# Reading a nanobody interface on a Cytophagales FeS-binding protein

The surface this nanobody covers is one face of a helix, along with a nearby strand and loops, on an FeS-binding protein from Cytophagales. It mixes hydrophobic and charged side chains. Every structure and binding effect here is a computational prediction, not a measurement.

Target: MENKNLRIRINLDRSFHADDLKLRYTLVDTIEDRGIGEVWEEGMGDGYLELNVELDYSEEKVQEINSILASLGLKESTELFLEELE

Starting nanobody: QVQLVESGGGLVQAGGSLRLSCAASGRTSGILVIGWFRQAQGKEREFVATISWRGGSTYYTNSVKGRFTISRDDATNTVYLQMNSLKPEDTAIYYCAALAPISRGGGGRRVYEIYWGQGTQVTVSS

Predicted complex (target, then binder):
């Protein structure tokens, strides 16, 4: 019962390609369709994509996120940061 | 489908400024991100800047941070790239790109496509 932000950073280890936007929005759709949380910000930088998900934290929801990432082959390239909401 | 038209390119001396425009038309209500990419002669197209419709977040490649600013006008579906302190290495064709859905794929999931404009030439002389 703790509302938190989960910041998901996907490291691409290469220059950003326009098709990487499709990957980001596939993740957004999957996270929200499963009811894990609400994506309120999407970002990118040199070599990474990022999502910020507001969720009612539980270990099961983090495991669901990890399962989604694994199914897309992204688990090892992705860092998760659990943060307090401001 | 979405149509994108770039304008504002031209010839400018190093240290100068240009503002590029990208006007979106067609089925624009589904656009999720608009951005700028550029391609110099003999090089691959590279990312420059994006602005998302959700939250309005902006992102820039490192070589343009502090010099370029991306912005949007929701009323006209137009995205701008303000380019200041231009350098010869900024010389390229600048392309506008938009991410938007085209149709649902098999099983009901959304299908996204990248729409590209025709490009506008920016030439920075030393």
């Amino acid at each position: 019962m703790e509302n938190k932000n989960l910041r998901i950073r996907i490291n691409l280890d290469r220059s950003f390609h326009a098709d990487d936007l499709k990957l980001r929005y596939t993740l957004v759709d999957t996270i929200e369709d499963r009811g894990i949380g609400e994506v309120w910000e999407e970002g990118m930088g040199d070599g990474y994509l990022e999502l910020n998900v507001e969720l009612d934290y539980s270990e099961e929801k983090v495991q669901e996120i990890n399962s989604i990432l694994a199914s897309l082959g992204l688990k090892e390239s992705t860092e998760l940061f659990l943060e307090e909401l401001e | 489908q979405v149509q994108l038209v770039e304008s504002g390119g031209g010839l400018v001396q190093a240290g100068g400024s240009l503002r590029l425009s990208c006007a979106a038309s067609g089925r624009t209500s589904g656009i999720l991100v608009i951005g700028w990419f550029r391609q110099a002669q003999g090089k691959e197209r590279e990312f420059v800047a994006t602005i998302s419709w959700r939250g309005g977040s902006t992102y820039y490649t490192n070589s343009v941070k502090g010099r370029f600013t991306i912005s949007r006008d929701d009323a006209t579906n137009t995205v701008y790239l303000q380019m200041n302190s231009l350098k010869p290495e900024d010389t390229a064709i600048y392309y506008c790109a938009a991410l938007a859905p085209i149709s649902r794929g098999g099983g009901g999931r959304r299908v996204y496509e990248i729409y590209w404009g025709q490009g506008t030439q920016v030439t920075v002389s030393s």

Numbering is sequential along each chain, with no antibody scheme. All mutations are in the binder, and each design is compared with the parent sequence, meaning the best so far.

## 1. V33W and S52F

In CDR1, Val33 rests against target Leu21 and Tyr25, while CDR2's Ser52 only grazes target Tyr25 and Glu42. If V33W and S52F are introduced, the predicted verdict for binding is improvement.

Trp33 reaches target Phe16, Ala18 and Leu21, and Phe52 lies against target Arg24 and the Glu42–Met44 stretch. The larger rings probably bury more surface, though their contributions can't be separated. Both enter the parent sequence.

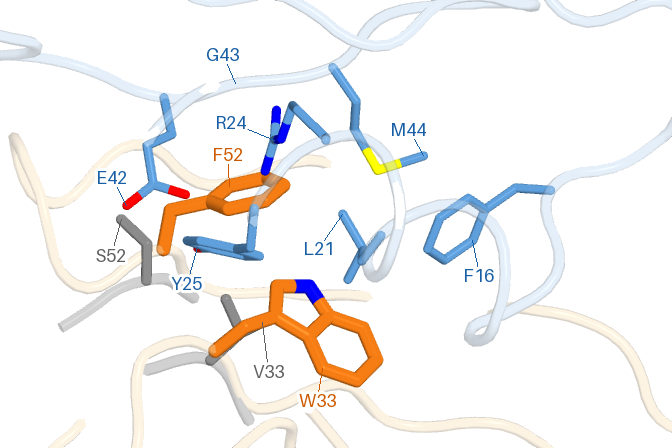
V33W and S52F near target Phe16, Leu21, Arg24, Tyr25 and Met44, with old side chains gray, new ones orange and target residues blue. Throughout, dashed lines are the polar contacts of just the one model drawn; the discussion ignores those that don't recur across predictions.

## 2. R54E and Y59H

Arg54 forms a salt bridge with target Glu32 and contacts target Val39 and Glu42. Tyr59 covers target Met44 and Gly45 and hydrogen-bonds to the Asp46 backbone. Against the parent sequence, the computed outcome for R54E with Y59H is a large loss.

Glu54 has no lasting contact, while His59 lies against target Gly43 and Met44. Putting an acid beside an acidic patch may hurt in this pose, but neither mutation is tested alone.

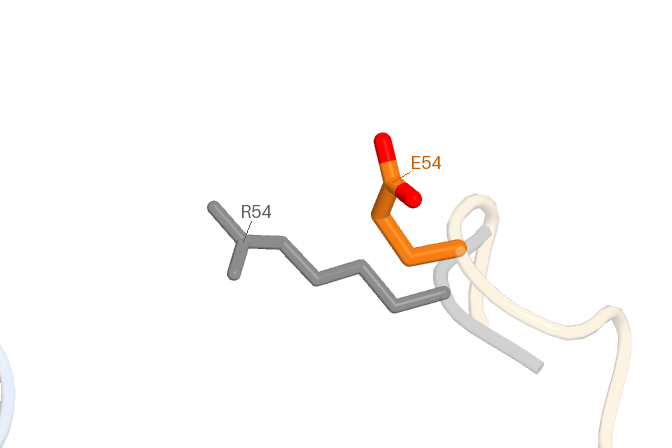
R54E, with the old binder overlaid on the new pose and no target residue near enough to draw.

## 3. W33V, I34M, G105D and G106P

Trp33 contacts target Phe16, Ala18 and Leu21; Ile34, Gly105 and Gly106 have no regular partners. With W33V, I34M, G105D and G106P in place, predicted binding falls.

Val33 just brushes target Leu21 and Tyr25, and the other three still make no stable contact. Losing the indole's hydrophobic surface is the likeliest cause.

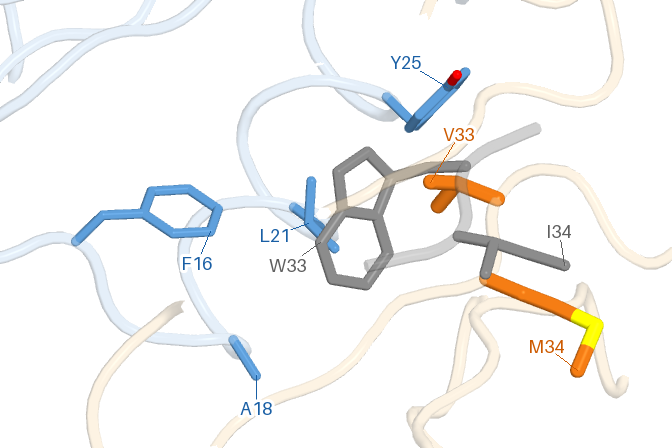
W33V and I34M beside target Phe16, Ala18, Leu21 and Tyr25.

## 4. T50V and G105D

Here T50V and G105D are examined. Thr50 leans on target Met44, and Gly105 has no steady partner. Modelled binding is greatly diminished by the pair.

Val50 only skims target Leu21 and Met44, Asp105 stays unengaged, and Trp33 loses target Phe16 and Ala18. Valine is about the size of threonine, so this may reflect altered seating more than a clash.

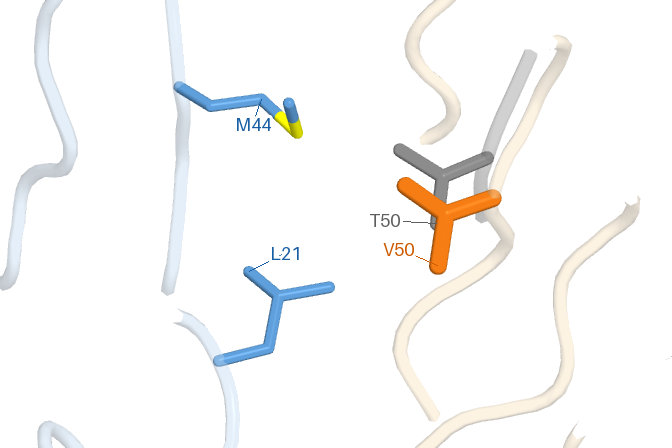
T50V beside target Leu21 and Met44.

## 5. T50V and G106P

T50V again replaces the threonine against target Met44, now with G106P at a noncontacting CDR3 glycine. If both are introduced, the expected verdict is impaired binding.

Val50 again makes only glancing contact, and Pro106 adds none. Trp33 loses the same partners as in design 4, suggesting that T50V unsettles its packing in this background.

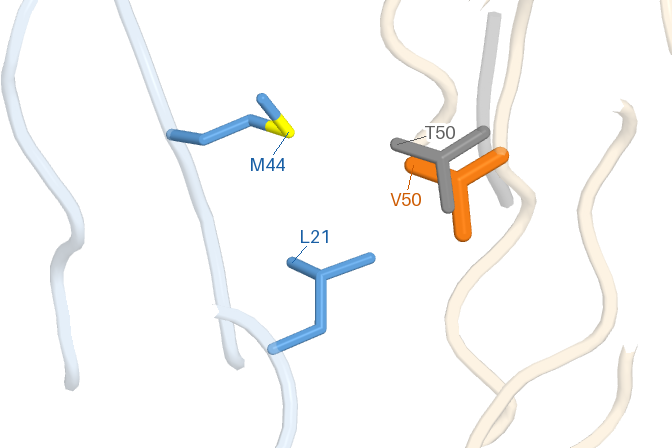
T50V with target Leu21 and Met44.

## 6. L32T, S57H, Y59Q and E113D

Leu32 touches target Tyr25, Ser57 hydrogen-bonds to the target's Glu42 backbone, Tyr59 covers target Met44 and Gly45, and Glu113 pairs with target Lys22. The predicted binding outcome for L32T, S57H, Y59Q and E113D is a heavy loss.

Thr32 and Asp113 keep their partners, His57 engages target Glu41, and Gln59 holds target Met44. However, Trp33 leaves target Ala18 and Thr50 leaves target Met44. Perhaps the polar contacts can't make up for poorer packing.

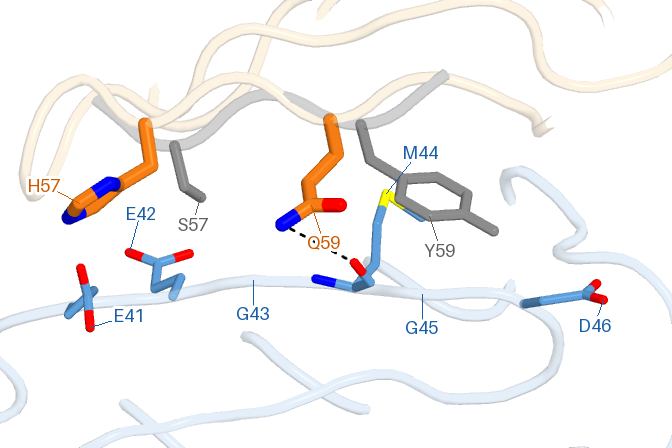
Y59Q and S57H along the target's Glu41–Asp46 stretch.

## 7. F52D and Y59K

Phe52 spans target Arg24 and Glu42–Met44, and Tyr59 also lies on target Met44. With F52D and Y59K in place, computed binding falls sharply.

No reliable pose emerges, so new contacts can't be read. Replacing both rings around a hydrophobic methionine with charges plausibly removes too much packing.

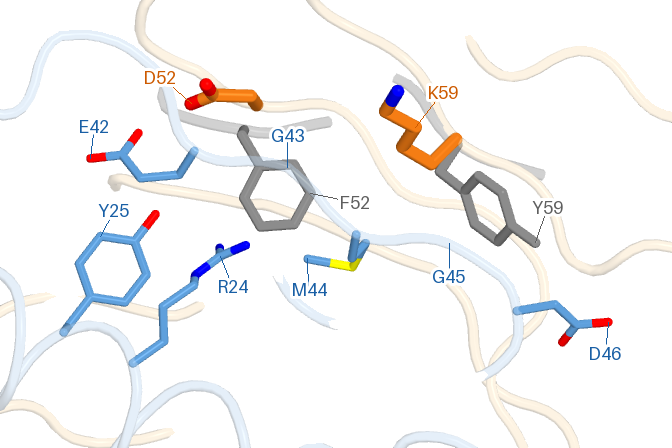
F52D and Y59K with target Arg24, Tyr25 and Glu42–Asp46.

## 8. Y59H and L99Q

Here Y59H and L99Q are examined. Tyr59 sits over target Met44 and Gly45, and CDR3's Leu99 meets target Leu21, Lys22 and Tyr25. Predicted binding is severely diminished.

The complex has no dependable arrangement. A polar amide may be a poor fit among leucine's largely nonpolar contacts, but His59 could also contribute.

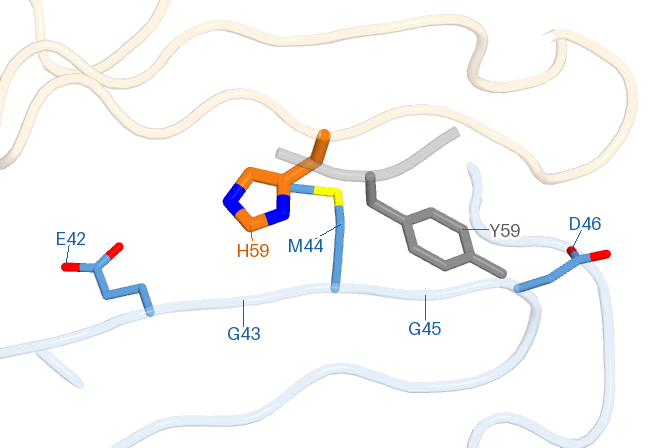
Y59H near the target's Glu42–Asp46 stretch.

## 9. T50V, R54E, Y59H and G105D

This combines designs 2 and 4. Thr50 and Tyr59 touch target Met44, Arg54 pairs with target Glu32, and Gly105 is unengaged. If all four mutations are introduced, the modelled verdict for binding is improvement.

Val50 now packs properly against target Leu21 and Met44, and His59 covers target Met44 and Gly45. Trp33 and Phe52 both gain target Tyr25, while Glu54 and Asp105 have no steady partners. Each pair did much worse separately, so the mutations appear interdependent. Perhaps releasing Arg54's hold lets the binder settle toward the helix, where valine fits. All four join the parent sequence.

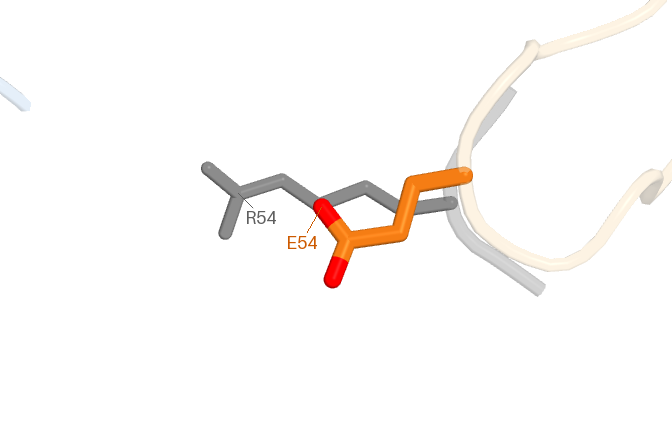
R54E, with the old binder superimposed on the new pose and no target residue within drawing range.

## 10. L32I and Y112S

Leu32 touches target Tyr25. Tyr112 lies along target Lys22, Tyr25 and Asp29, hydrogen-bonding to the aspartate. Relative to the new parent sequence, the expected binding outcome for L32I with Y112S is a loss.

Ile32 keeps its contact, but Ser112 hardly reaches the helix, and Trp33 and Phe52 lose target Tyr25. Serine retains a hydroxyl but probably lacks the necessary reach and surface.

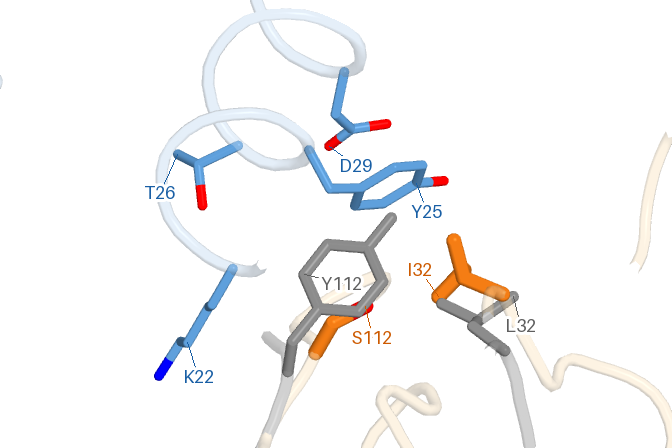
Y112S and L32I beside target Lys22, Tyr25, Thr26 and Asp29.

## 11. R109G and I114V

Arg109 has no consistent partner, whereas Ile114 sits against target Ala18, Asp19 and Lys22. With R109G and I114V in place, predicted binding falls.

Val114, one carbon smaller, no longer reaches target Asp19. That may cost packing, although Gly109, still out of contact, could also loosen CDR3.

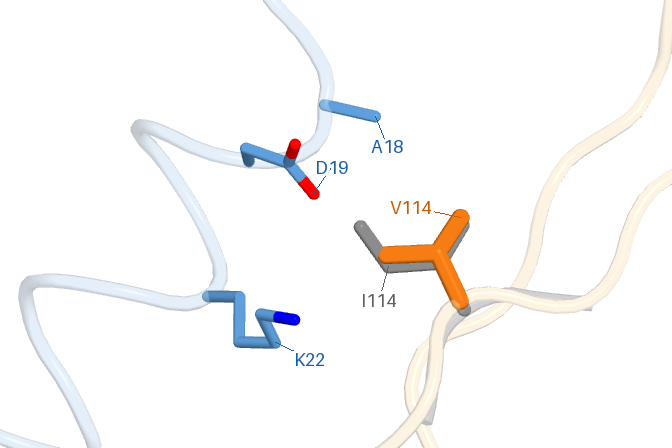
I114V beside target Ala18, Asp19 and Lys22.

## 12. L32E, H59L, L99Y and I114Y

Here L32E, H59L, L99Y and I114Y are examined. Leu32, Leu99 and Ile114 line the target helix between Ala18 and Tyr25, and His59 covers target Met44 and Gly45. Computed binding is greatly diminished.

No trustworthy pose is found. The tyrosines might crowd the helix, and glutamate might be a poor neighbor for target Tyr25, but the cause is unresolved.

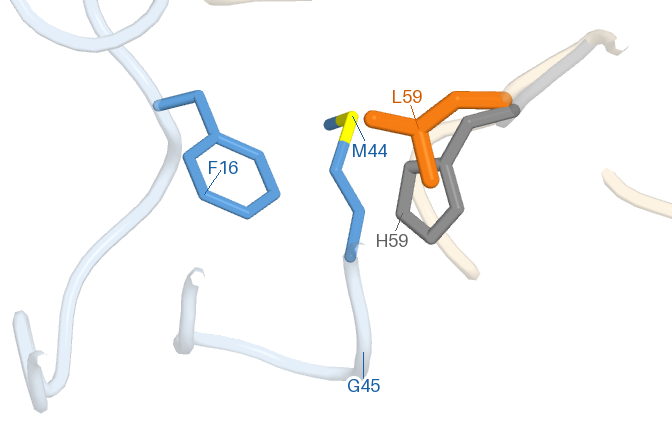
H59L near target Phe16, Met44 and Gly45, with the variant overlaid on the earlier design's pose.

## 13. F52E and I114Y

Phe52 contacts target Arg24, Tyr25 and Met44, and Ile114 contacts target Ala18, Asp19 and Lys22. If F52E and I114Y are introduced, the predicted verdict for binding is severe impairment.

Glu52 forms a salt bridge with target Arg24 and a hydrogen bond with target Tyr25, and Tyr114 hydrogen-bonds to target Asp19. Yet positions 50 and 52 both leave target Met44. Polar groups pay to shed water, which may explain why these bonds don't replace the packing.

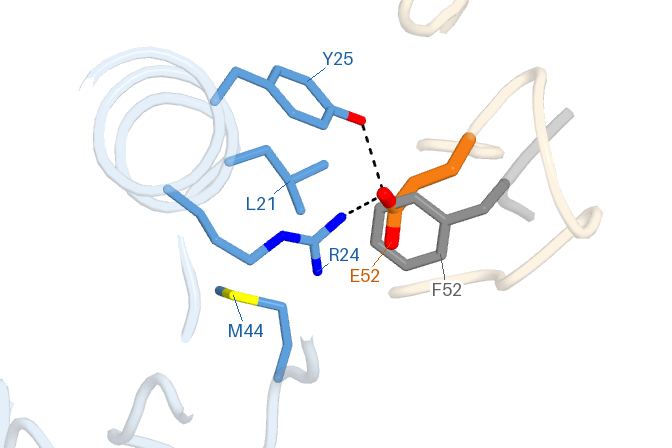
F52E among target Leu21, Arg24, Tyr25 and Met44.

## 14. A100V and P101L

Neither Ala100 nor Pro101 in CDR3 consistently touches the target. The modelled binding outcome for A100V with P101L, compared with the parent sequence, is a gain.

Val100 and Leu101 make no steady contact either, so contacts don't explain it. An effect on loop shape is possible. Both are carried forward.

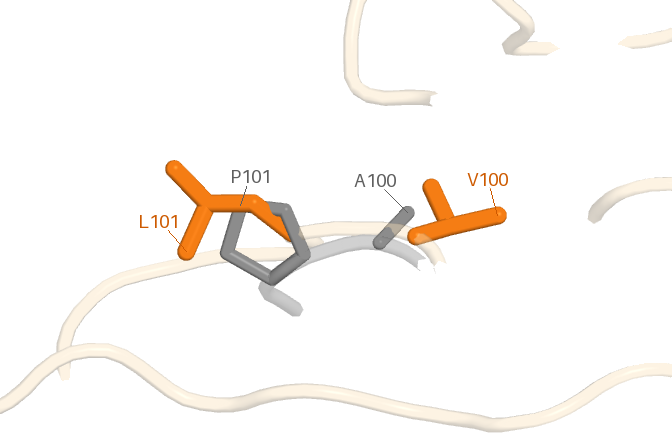
A100V and P101L, with no target residue close enough to show.

## 15. V50A and Y112V

Val50 meets target Leu21 and Met44, while Tyr112 runs along target Lys22, Tyr25, Thr26 and Asp29. With V50A and Y112V in place, expected binding falls steeply.

Ala50 scarcely touches target Met44, and Val112 keeps only target Lys22. The pose moves, and Trp33 loses target Ala18, Leu21 contact through its hydrogen bond, and Tyr25. Shrinking two separate supports probably lets the binder slip.

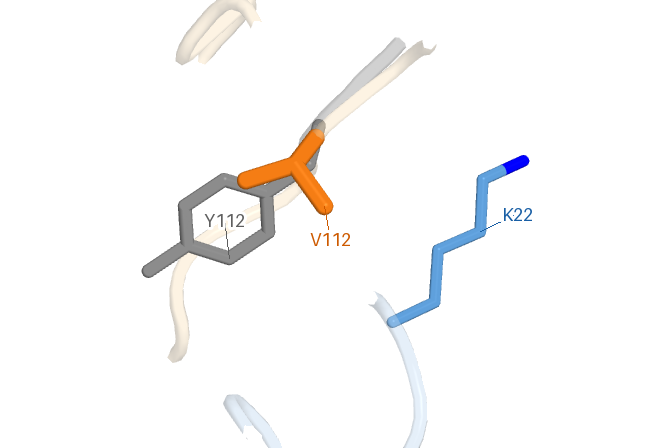
Y112V near target Lys22, with the old binder overlaid on the new pose.

## 16. F52L and I114N

Here F52L and I114N are examined. Phe52 bridges the target's helix and Met44, and Ile114 covers target Ala18, Asp19 and Lys22. Predicted binding is strongly diminished.

Leu52 only brushes target Arg24 and Tyr25, and Asn114 trades its packing for a hydrogen bond to target Asp19. Leucine may lack the ring's reach, and position 114 again seems poorly served by a polar bond.

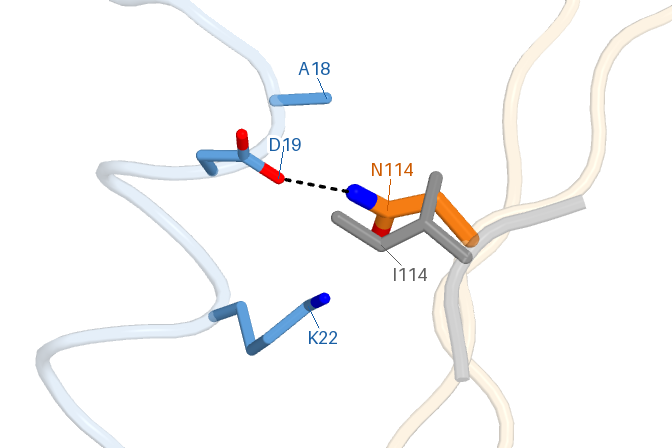
I114N beside target Ala18, Asp19 and Lys22.

## 17. W33Y, F52L, L99Y and I114M

Trp33, Phe52 and Leu99 all touch target Tyr25, and Ile114 sits by target Ala18. If W33Y, F52L, L99Y and I114M are introduced, the computed verdict for binding is major impairment.

The binder finds no convincing pose. These residues remain largely hydrophobic, so shape probably matters too, though no single mutation can be blamed.

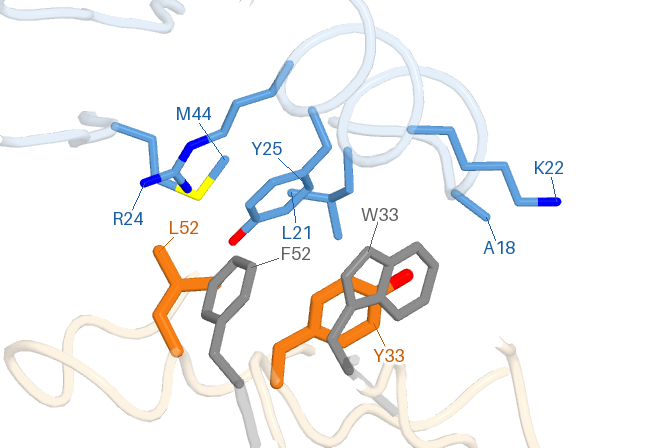
W33Y and F52L with target Ala18, Leu21, Lys22, Arg24, Tyr25 and Met44.

## 18. W33G and R109N

Trp33 covers target Ala18, Leu21 and Tyr25 and hydrogen-bonds to the Leu21 backbone. Arg109 has no regular contact. The predicted binding outcome for W33G with R109N is a large loss.

Neither new residue holds the target, and framework Phe47 loses target Ser15 and Leu21. Removing the indole likely leaves a central gap, consistent with design 3.

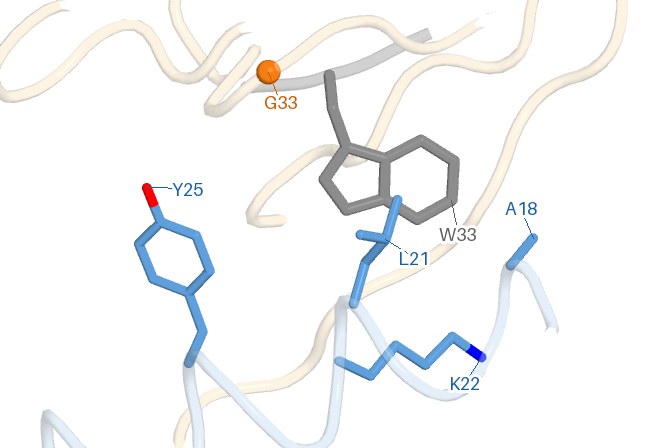
W33G beside target Ala18, Leu21, Lys22 and Tyr25.

## 19. L32P and F52R

Leu32 and Phe52 both touch target Tyr25, and Phe52 also meets target Arg24 and Met44. With L32P and F52R in place, modelled binding falls a long way.

Pro32 keeps its contact, but Arg52 abandons the ring's partners for a salt bridge with target Glu42, and Trp33 loses target Ala18. Again, charge seems a poor substitute for packing, although proline may also distort CDR1.

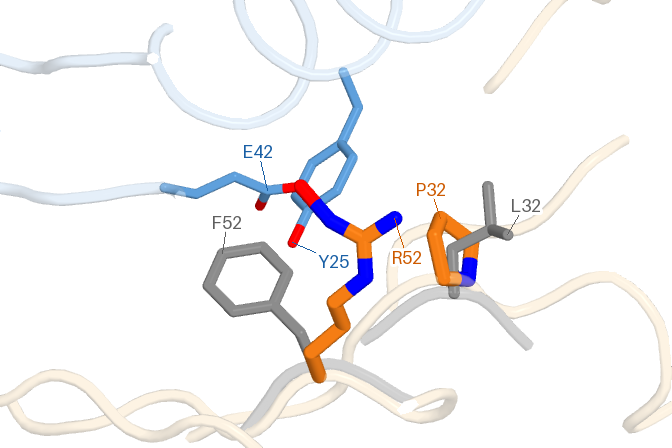
F52R and L32P near target Tyr25 and Glu42, with the old binder overlaid on the new pose.

## What the predictions favor

Design 14 is the best overall, with a confidently modelled interface and much better predicted binding than the start. It carries V33W, T50V, S52F, R54E, Y59H, A100V, P101L and G105D.

Its sequence: QVQLVESGGGLVQAGGSLRLSCAASGRTSGILWIGWFRQAQGKEREFVAVIFWEGGSTHYTNSVKGRFTISRDDATNTVYLQMNSLKPEDTAIYYCAALVLISRDGGGRRVYEIYWGQGTQVTVSS

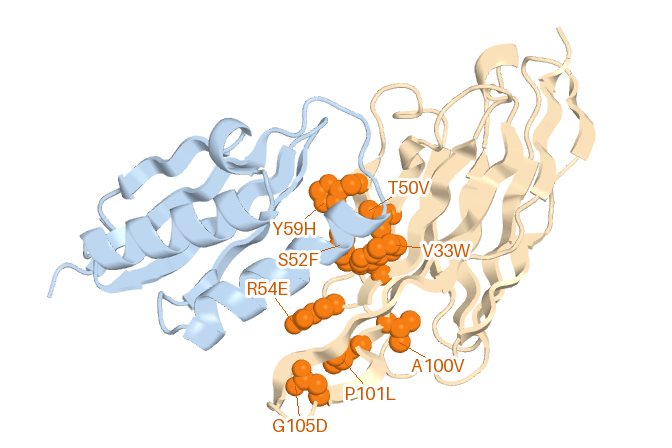
The whole final complex, with the target pale blue, the binder pale orange and side chains that differ from the start as orange spheres.

The predictions favor close packing over the target helix from Ala18 to Asp29 and over neighboring Met44. On the binder, that means a large indole at 33, an aromatic ring at 52, and tyrosine at 112 to cover the helix and hydrogen-bond to target Asp29. Aliphatic Leu32, Leu99 and Ile114 fill in around them. Val50 and His59 suit target Met44, but are favored only in combination with Glu54 and Asp105.

Framework Phe37, Phe47 and Trp116 cover the target's Ser15–Ala18 region, while Asn62 and Arg110 engage target Asp46 and Asp29, respectively. None of these binder positions is varied, so their requirements are untested.

Most designs mix mutations, so the rules are inferences. The predictions argue against shrinking binder positions 33, 112 or 114, putting a charge at 52, or adding polar or bulky groups at 99 and 114. Above all, avoid trading fitted hydrophobic surface for an isolated hydrogen bond or salt bridge.